The target is a DUF4440 domain-containing protein from Hyphomicrobiales.

Target sequence: MLASDLTKVIEQDHLALDAFVKGDPEPLKGLYSRKDDVIIANPFGPPAKGWRKAAETMERAATNYRHGKAIGFERISEYATADLGYIIEVERFQSKVGGGDKLVPIALRVTTIFRREEGAWRIVLRHADPITSVRSPTSIVGE

Starting antibody Fv, with each chain numbered sequentially: VH: QITLKESGPTLVKPTQTLTLTCTVSGFSLIYILVHWIRQPPGKALEWLGVINDSDKVFYNAAFMSRLTITKDNSKNQVVLTMNNMDPVDTATYYCARLGLSHWGFAYWGQGTLVTVSS VL: DIQMTQSPSSLSASVGDRVTITCKASQDISIALAWYQQKPGKAPKLLIYDASSRETGVPDRFSGSGYGTDFTFTISSLQPEDIATYFCQQHLTFPWTFGQGTKLEIK

In silico complex, binder last:
């Protein structure tokens, strides 16, 4: 069972992701640590390390989404100590993606890591991919 | 073992309010979404709505004026309430959930037939 | 709402036959389509999701294909236990909608 202050930050993360799939990255950016060990690995490109690159990555990724909404967040796993915690979720959205004009369903497998900094929980890592079904072993072979 | 089971009255008179309860086991409603779906006899299934992890409900607009979905995480129960029942609402009512990580309904309750007759 | 239209509405086939059922969406739904089997008095059983992905435990004789608006469900070699109604469902946008079903009988 997670502490109540981490549970509240996770709720804020979910609200921020709802804004994100509407094209607004600013609530999500507000939840991140400002330190140089922050990592974001979204499904659109290689991982970015450090706050500045993570913020730029969130800004670019948000431009891929329009008119979206969070359908829900399904928790696979959670763990926390006093100062560090993680959740693994399936995040479910509908949004217009990549200039397309249709709302499409999006399910992402996501790890989010939180660290307590100066009395507040901050996101220090997000790793998201669209690998939500069993795949052939050949799917991991490079181009 | 993941199970869902619908319970409630099997006979309802026109204009009355239907209340059905879906009791789940093998997973937590804190973490997993549950949908309501119905099937009139001999007709296509109709999606009614879903309640999510934060108690937000997405309703089928055709029913939303009469439909309420709530849940009690501690009792493992999702409750469907439908007002002003009419004979056309006669159907088997199901609760269901998606498979983990995909969009197919992998788990269904057995369903409960609700007959609405004058 | 997205309308899902199946054909045929019913069909009769012999054990061992290849059976094909089609589903047409009123709008482009990409691959957001599932197929279900339903036997009388029972809840639906998921066979295929994302147009072509087979659910765990579903035999290899069941397959799906398609993209956009036109989708096909195939039973490669019909077995006696496959007597059921089969239907499609779009899972792109709410309200999610279902086809009217295809009743499959054995000659």
């Amino acid at each position: 069972m997670l502490a109540s202050d981490l549970t509240k930050v996770i709720e804020q993360d979910h609200l921020a992701l709802d804004a994100f799939v509407k094209g607004d990255p600013e609530p999500l950016k507000g939840l991140y640590s400002r330190k140089d060990d922050v990592i974001i690995a979204n499904p659109f490109g290689p991982p970015a390390k450090g706050w500045r690159k993570a913020a730029e990555t969130m800004e670019r990724a948000a431009t891929n989404y329009r008119h979206g909404k969070a359908i829900g967040f399904e928790r696979i796993s959670e763990y926390a100590t006093a100062d560090l915690g993680y959740i693994i979720e399936v995040e479910r959205f509908q949004s217009k993606v990549g200039g397309g004009d249709k709302l499409v369903p999006i399910a992402l497998r996501v790890t989010t890591i939180f660290r307590r900094e100066e009395g507040a929980w901050r996101i220090v890592l997000r790793h998201a991919d669209p690998i939500t079904s069993v795949r052939s072993p050949t799917s991991i072979v490079g181009e | 073992q993941i199970t869902l089971k619908e319970s409630g009255p099997t006979l309802v008179k026109p204009t009355q309010t239907l209340t059905l309860t879906c009791t789940v086991s093998g997973f937590s409603l804190i973490y997993i979404l549950v949908h309501w779906i119905r099937q009139p006899p001999g007709k296509a299934l109709e999606w009614l709505g879903v309640i999510n992890d934060s108690d937000k409900v997405f309703y089928n607009a055709a029913f939303m004026s009469r439909l309420t979905i709530t849940k009690d995480n501690s009792k493992n129960q999702v409750v469907l309430t439908m007002n002003n029942m009419d004979p056309v609402d006669t159907a088997t009512y199901y609760c269901a959930r998606l498979g983990l990580s995909h969009w197919g309904f992998a788990y269904w309750g057995q369903g409960t037939l609700v007959t609405v007759s004058s | 709402d997205i309308q899902m239209t199946q054909s045929p509405s019913s069909l009769s086939a012999s054990v061992g036959d290849r059976v094909t059922i089609t589903c047409k969406a009123s709008q482009d739904i990409s691959i957001a389509l599932a197929w279900y089997q339903q036997k009388p008095g029972k809840a639906p059983k998921l066979l295929i999701y994302d147009a072509s992905s087979r659910e765990t435990g579903v035999p290899d004789r069941f397959s799906g294909s398609g993209y956009g608006t036109d989708f096909t469900f195939t039973i490669s070699s019909l077995q006696p236990e496959d007597i059921a109604t089969y239907f499609c469902q779009q899972h792109l946008t709410f309200p999610w909608t279902f086809g009217q079903g295809t009743k499959l009988e054995i000659k």

All structures and outcomes here are computed predictions, untested in the laboratory.

## Mutant 1

What does aspartate in place of heavy-chain Leu98 do? The starting design, our first template, has no reliable placement on the target, so its contacts are unknown. The calculation disfavors the mutant, whose placement is also uncertain.

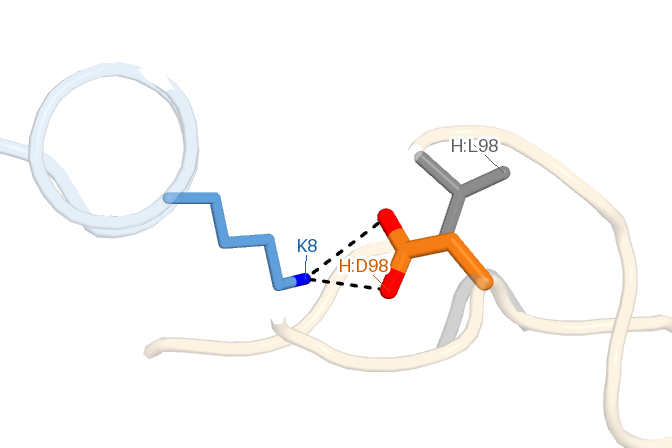
Aspartate (orange) in place of heavy-chain Leu98 (gray, overlaid), with target Lys8 (blue). Here and below, any dashes link polar atoms that lie close in one sampled model; the discussion ignores those that don't recur across predictions.

## Mutant 2

How does tyrosine fare in place of heavy-chain Trp103? The smaller ring is predicted to be damaging, with no trustworthy contacts to explain why.

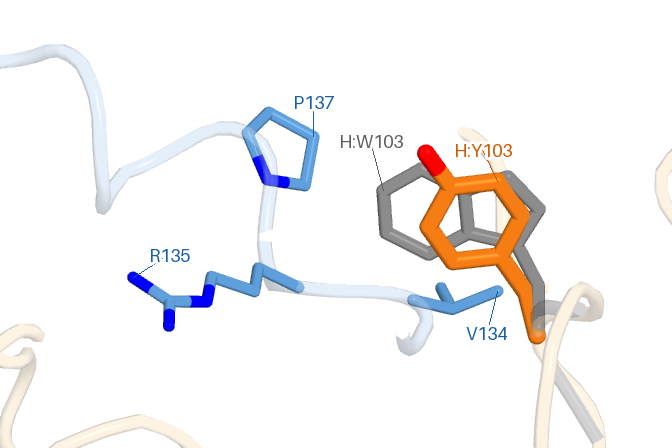
Tyrosine in place of heavy-chain Trp103 (overlaid), with target Val134, Arg135 and Pro137.

## Mutant 3

What about glutamate in place of both heavy-chain His102 and light-chain Gln27? The pair is predicted to destabilize the complex. The docking remains unresolved, and neither substitution can be blamed individually.

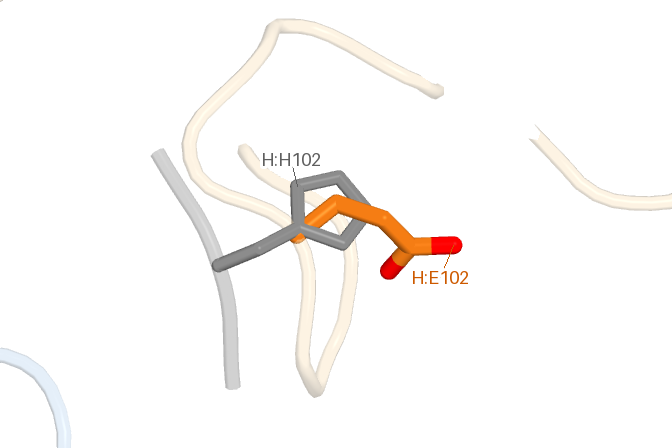
Glutamate in place of heavy-chain His102 (overlaid).

## Mutant 4

What follows from asparagine in place of light-chain Asp28? Removing this charge is disfavored by the calculation, again without a dependable structure to interpret.

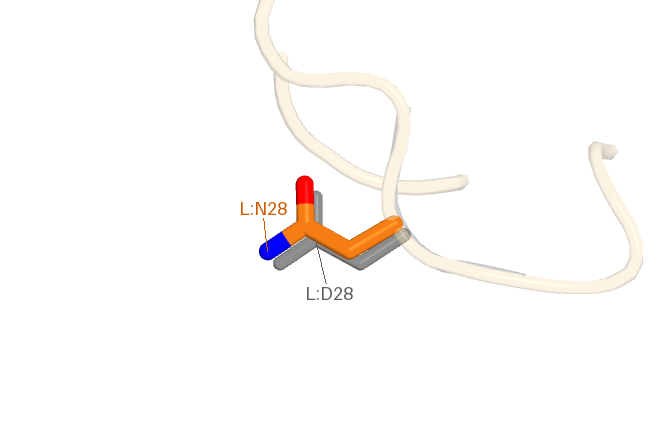
Asparagine in place of light-chain Asp28 (overlaid).

## Mutant 5

How does serine do in place of heavy-chain Phe58? Trading the ring for a small polar group is predicted to be damaging. Contacts are still uncertain, and the starting design remains the template.

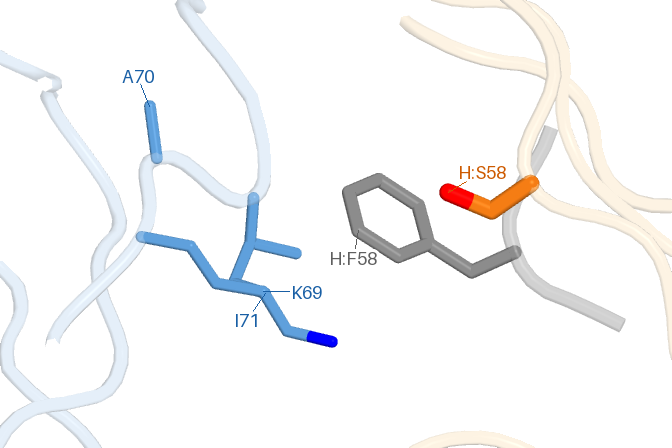
Serine in place of heavy-chain Phe58, with target Lys69, Ala70 and Ile71.

## Mutant 6

What does proline in place of heavy-chain Gly99, in CDR-H3, do? It is predicted to stabilize the complex and enters the template. The antibody now has a credible placement, with the proline backbone hydrogen bonding to target Arg92. Proline is far less flexible than glycine, so it may hold the loop in a shape that fits.

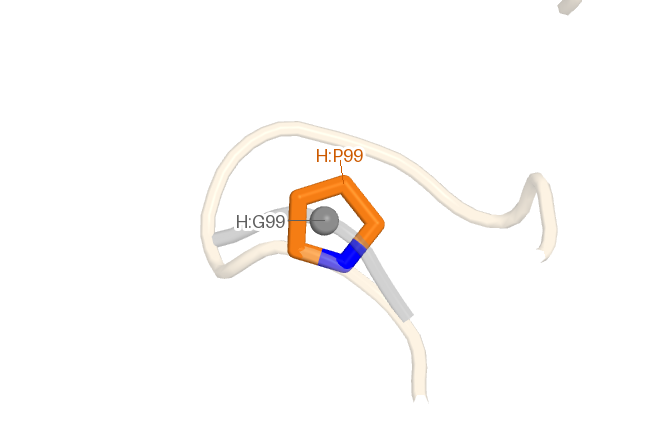
Proline in place of heavy-chain Gly99.

## Mutant 7

What about tyrosine in place of heavy-chain Phe58, a CDR-H2 residue resting against target Lys69 and Ile71? It is predicted to be tolerated, with essentially no change, and the template keeps phenylalanine. Tyrosine retains both contacts and adds a hydrogen bond to the backbone of target Ala70, which may only repay the cost of taking its hydroxyl out of water.

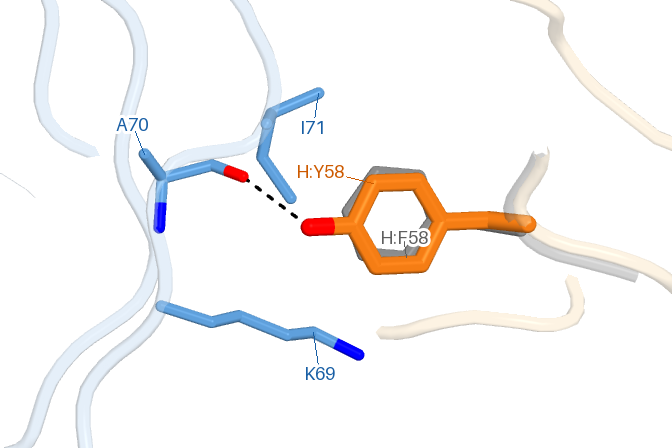
Tyrosine in place of heavy-chain Phe58, with target Lys69, Ala70 and Ile71.

## Mutant 8

How does proline fare in place of heavy-chain Tyr31? This CDR-H1 tyrosine lies against target Arg75, pairs with it backbone to backbone, and hydrogen bonds to target Glu78. The calculation strongly disfavors the mutant, which has no reliable placement. Proline lacks both the backbone NH and the phenol group, so it probably cannot sustain these interactions.

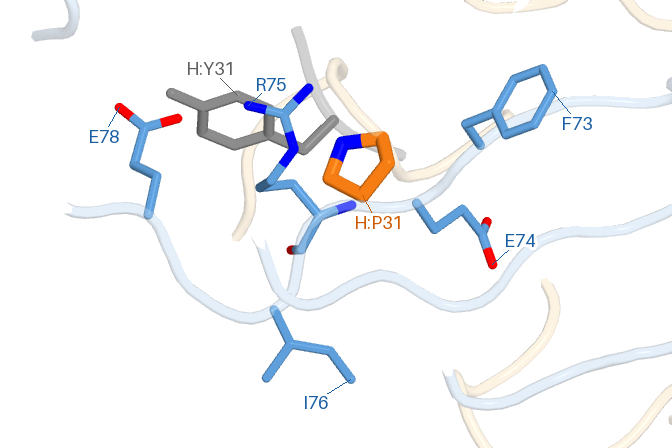
Proline (overlaid) in place of heavy-chain Tyr31, with target residues including Glu74, Arg75 and Glu78.

## Mutant 9

What happens with leucine in place of light-chain Phe94, which touches target Ile71 from CDR-L3? It is predicted to be very damaging, and the docking becomes uncertain. Leucine is also hydrophobic, so the ring's reach or flat face seems to matter.

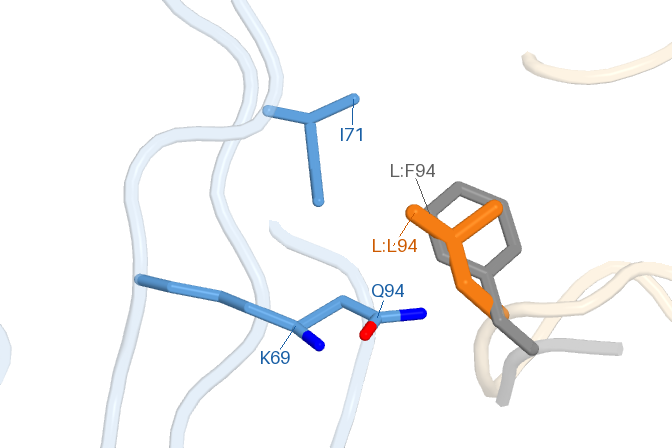
Leucine in place of light-chain Phe94, with target Lys69, Ile71 and Gln94.

## Mutant 10

What does glutamate do in place of heavy-chain Trp103, the CDR-H3 residue now covering target Arg92, Pro105, Ile106 and Ala107? It is predicted to destabilize the complex greatly, leaving no clear binding arrangement. Although glutamate could pair with arginine, it probably cannot replace a broad ring on this largely nonpolar patch.

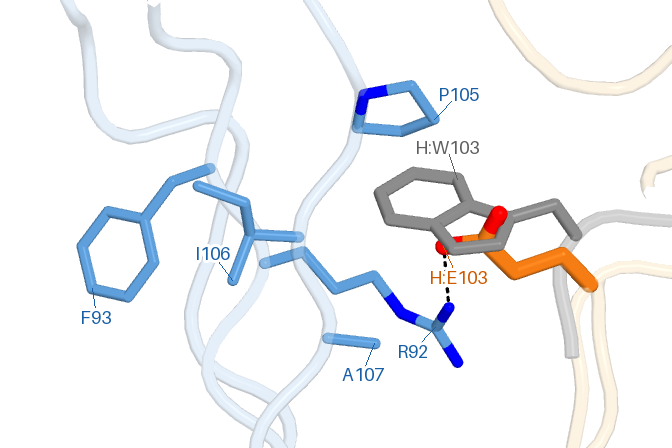
Glutamate in place of heavy-chain Trp103, with target Arg92, Phe93, Pro105, Ile106 and Ala107.

## Mutant 11

What about tyrosine in place of light-chain Ala32, which grazes target Pro105 from CDR-L1? Strongly favored by the calculation, this mutant becomes the template. The ring sits against Pro105, plausibly filling space that alanine leaves empty.

Elsewhere, heavy-chain Asp53 meets target Gly72, and the light-chain Asp28 backbone hydrogen bonds to target Lys102. Light-chain Leu92 and Thr93 lose their packing against target Pro105 and Leu103, respectively.

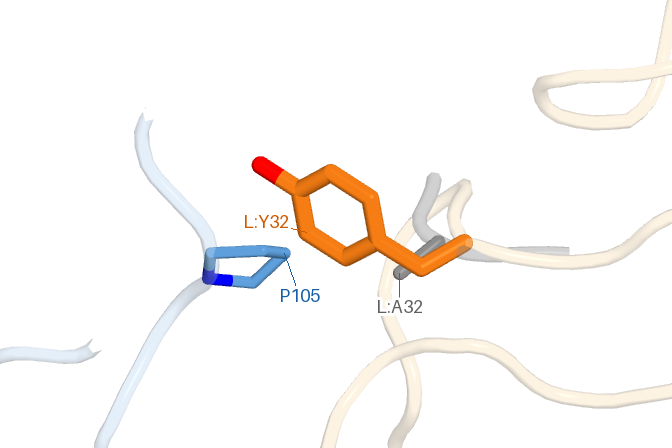
Tyrosine in place of light-chain Ala32, with target Pro105.

## Mutant 12

How does serine fare in place of heavy-chain Ile30, a CDR-H1 residue with no lasting target contact? It is predicted to be advantageous and joins the template. Serine makes no consistent contact either, so the interface offers no direct explanation.

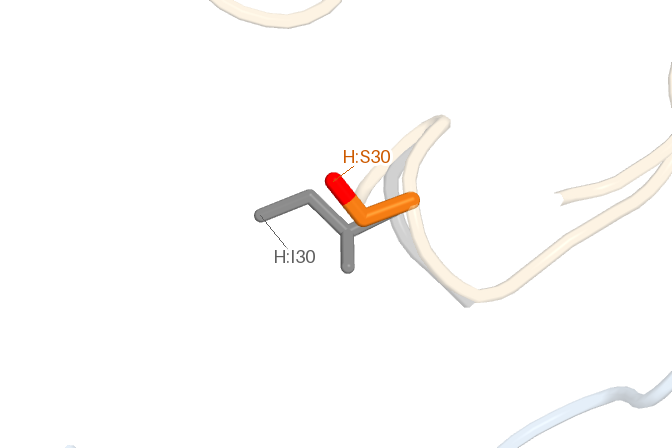
Serine in place of heavy-chain Ile30.

## Mutant 13

What follows from glutamine in place of heavy-chain Tyr31, together with tyrosine in place of heavy-chain Phe58? The first site engages target Arg75 and Glu78, the second target Lys69 and Ile71. The pair is predicted to be highly damaging.

Glutamine still touches Arg75 but loses the hydrogen bonds to its backbone and to Glu78. Heavy-chain Ile32 also loses its packing, and Leu33 its backbone hydrogen bond, with target Glu74. The new tyrosine repeats the contacts it makes in mutant 7, where it is tolerated, so glutamine is the likelier cause.

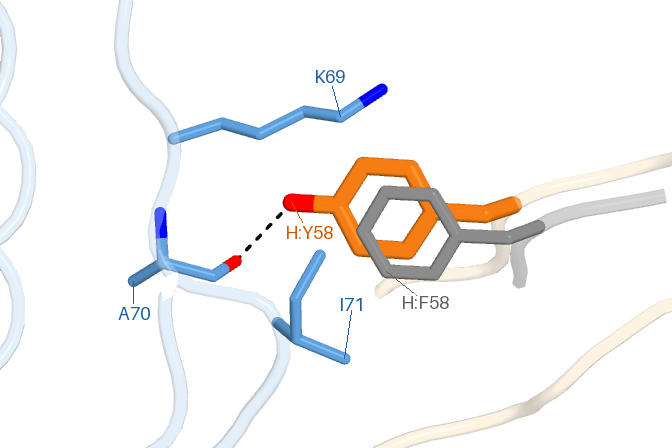
Tyrosine in place of heavy-chain Phe58, with target Lys69, Ala70 and Ile71.

## Mutant 14

What does valine in place of heavy-chain Asp53 do? This CDR-H2 aspartate leans on target Phe73 and hydrogen bonds to its backbone. The mutant is heavily disfavored by the calculation and cannot be placed reliably. Valine's side chain accepts no hydrogen bonds, which may leave that backbone without a partner.

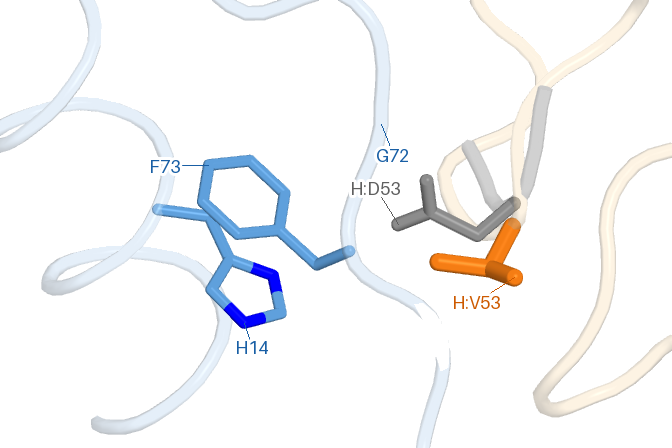
Valine in place of heavy-chain Asp53, with target His14, Gly72 and Phe73.

## Mutant 15

What about asparagine in place of heavy-chain Asp53, plus tryptophan in place of light-chain Tyr32? The old residues contact target Phe73 and Pro105, respectively. Together, the substitutions are predicted to destabilize the complex severely.

Both new residues preserve those interactions, while heavy-chain Tyr31 gains packing against target Glu78 and heavy-chain Asn52 loses it against target Gly72. These shifts hardly explain so large an effect. Lost charge or added bulk could be responsible, but neither is tested alone.

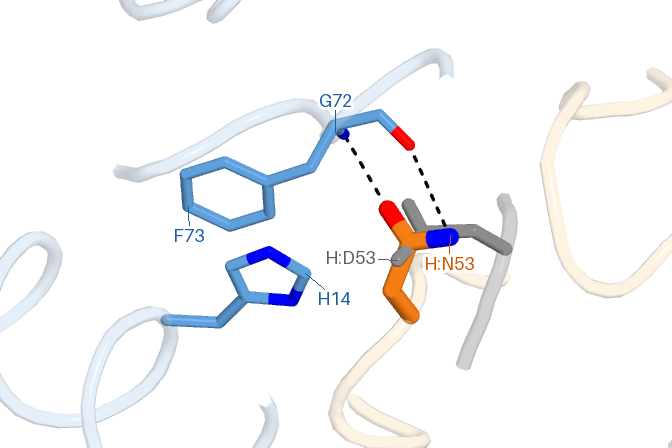
Asparagine in place of heavy-chain Asp53, with target His14, Gly72 and Phe73.

## Mutant 16

What happens with tyrosine in place of light-chain His91 and valine in place of light-chain Leu92, both in CDR-L3? The histidine skims target Pro105, while the leucine touches target Val104 and hydrogen bonds through its backbone to target Gln94. The calculation favors the pair, and both are kept.

Tyrosine only brushes Pro105, and valine makes faint contact with target Gln94, Leu103 and Pro105. These contacts do not account for the gain, and neither substitution can be credited alone.

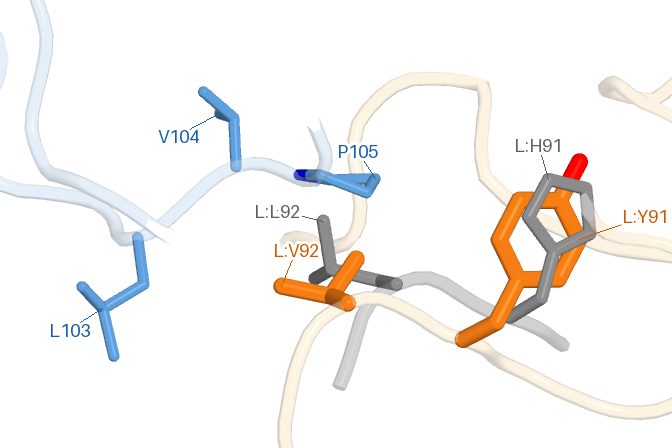
Tyrosine and valine in place of light-chain His91 and Leu92, with target Leu103, Val104 and Pro105.

## What the predictions favor

Mutant 16 is the best design overall, strongly favored over the start by the calculation. It carries heavy-chain Ser30 and Pro99 with light-chain Tyr32, Tyr91 and Val92.

Its sequence: VH: QITLKESGPTLVKPTQTLTLTCTVSGFSLSYILVHWIRQPPGKALEWLGVINDSDKVFYNAAFMSRLTITKDNSKNQVVLTMNNMDPVDTATYYCARLPLSHWGFAYWGQGTLVTVSS VL: DIQMTQSPSSLSASVGDRVTITCKASQDISIYLAWYQQKPGKAPKLLIYDASSRETGVPDRFSGSGYGTDFTFTISSLQPEDIATYFCQQYVTFPWTFGQGTKLEIK

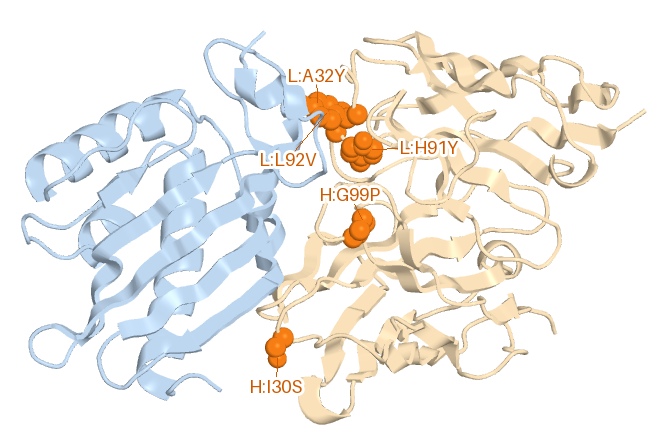
The final complex, with the target pale blue, the binder pale orange and side chains that differ from the start as orange spheres.

The predictions favor aromatic rings over the nonpolar parts of the target's strands. Heavy-chain Trp103 covers target Arg92 and Pro105 through Ala107, and light-chain Tyr32 covers target Val104 and Pro105. Light-chain Phe94 and heavy-chain Phe58 share target Ile71, with tyrosine also tolerated at heavy-chain 58.

They also favor polar partners for the target's backbone: heavy-chain Tyr31 pairs with target Arg75 while its side chain reaches target Glu78, and heavy-chain Asp53 bonds to target Phe73. Proline is preferred at heavy-chain 99, perhaps for stiffness, while heavy-chain Ser30 and the light-chain Tyr91 and Val92 pair help for unclear reasons.

The calculation argues against proline, and probably glutamine, at heavy-chain 31, valine at heavy-chain 53, glutamate at heavy-chain 103 and leucine at light-chain 94. Even the conservative pairing of heavy-chain Asn53 with light-chain Trp32 is predicted to be very damaging.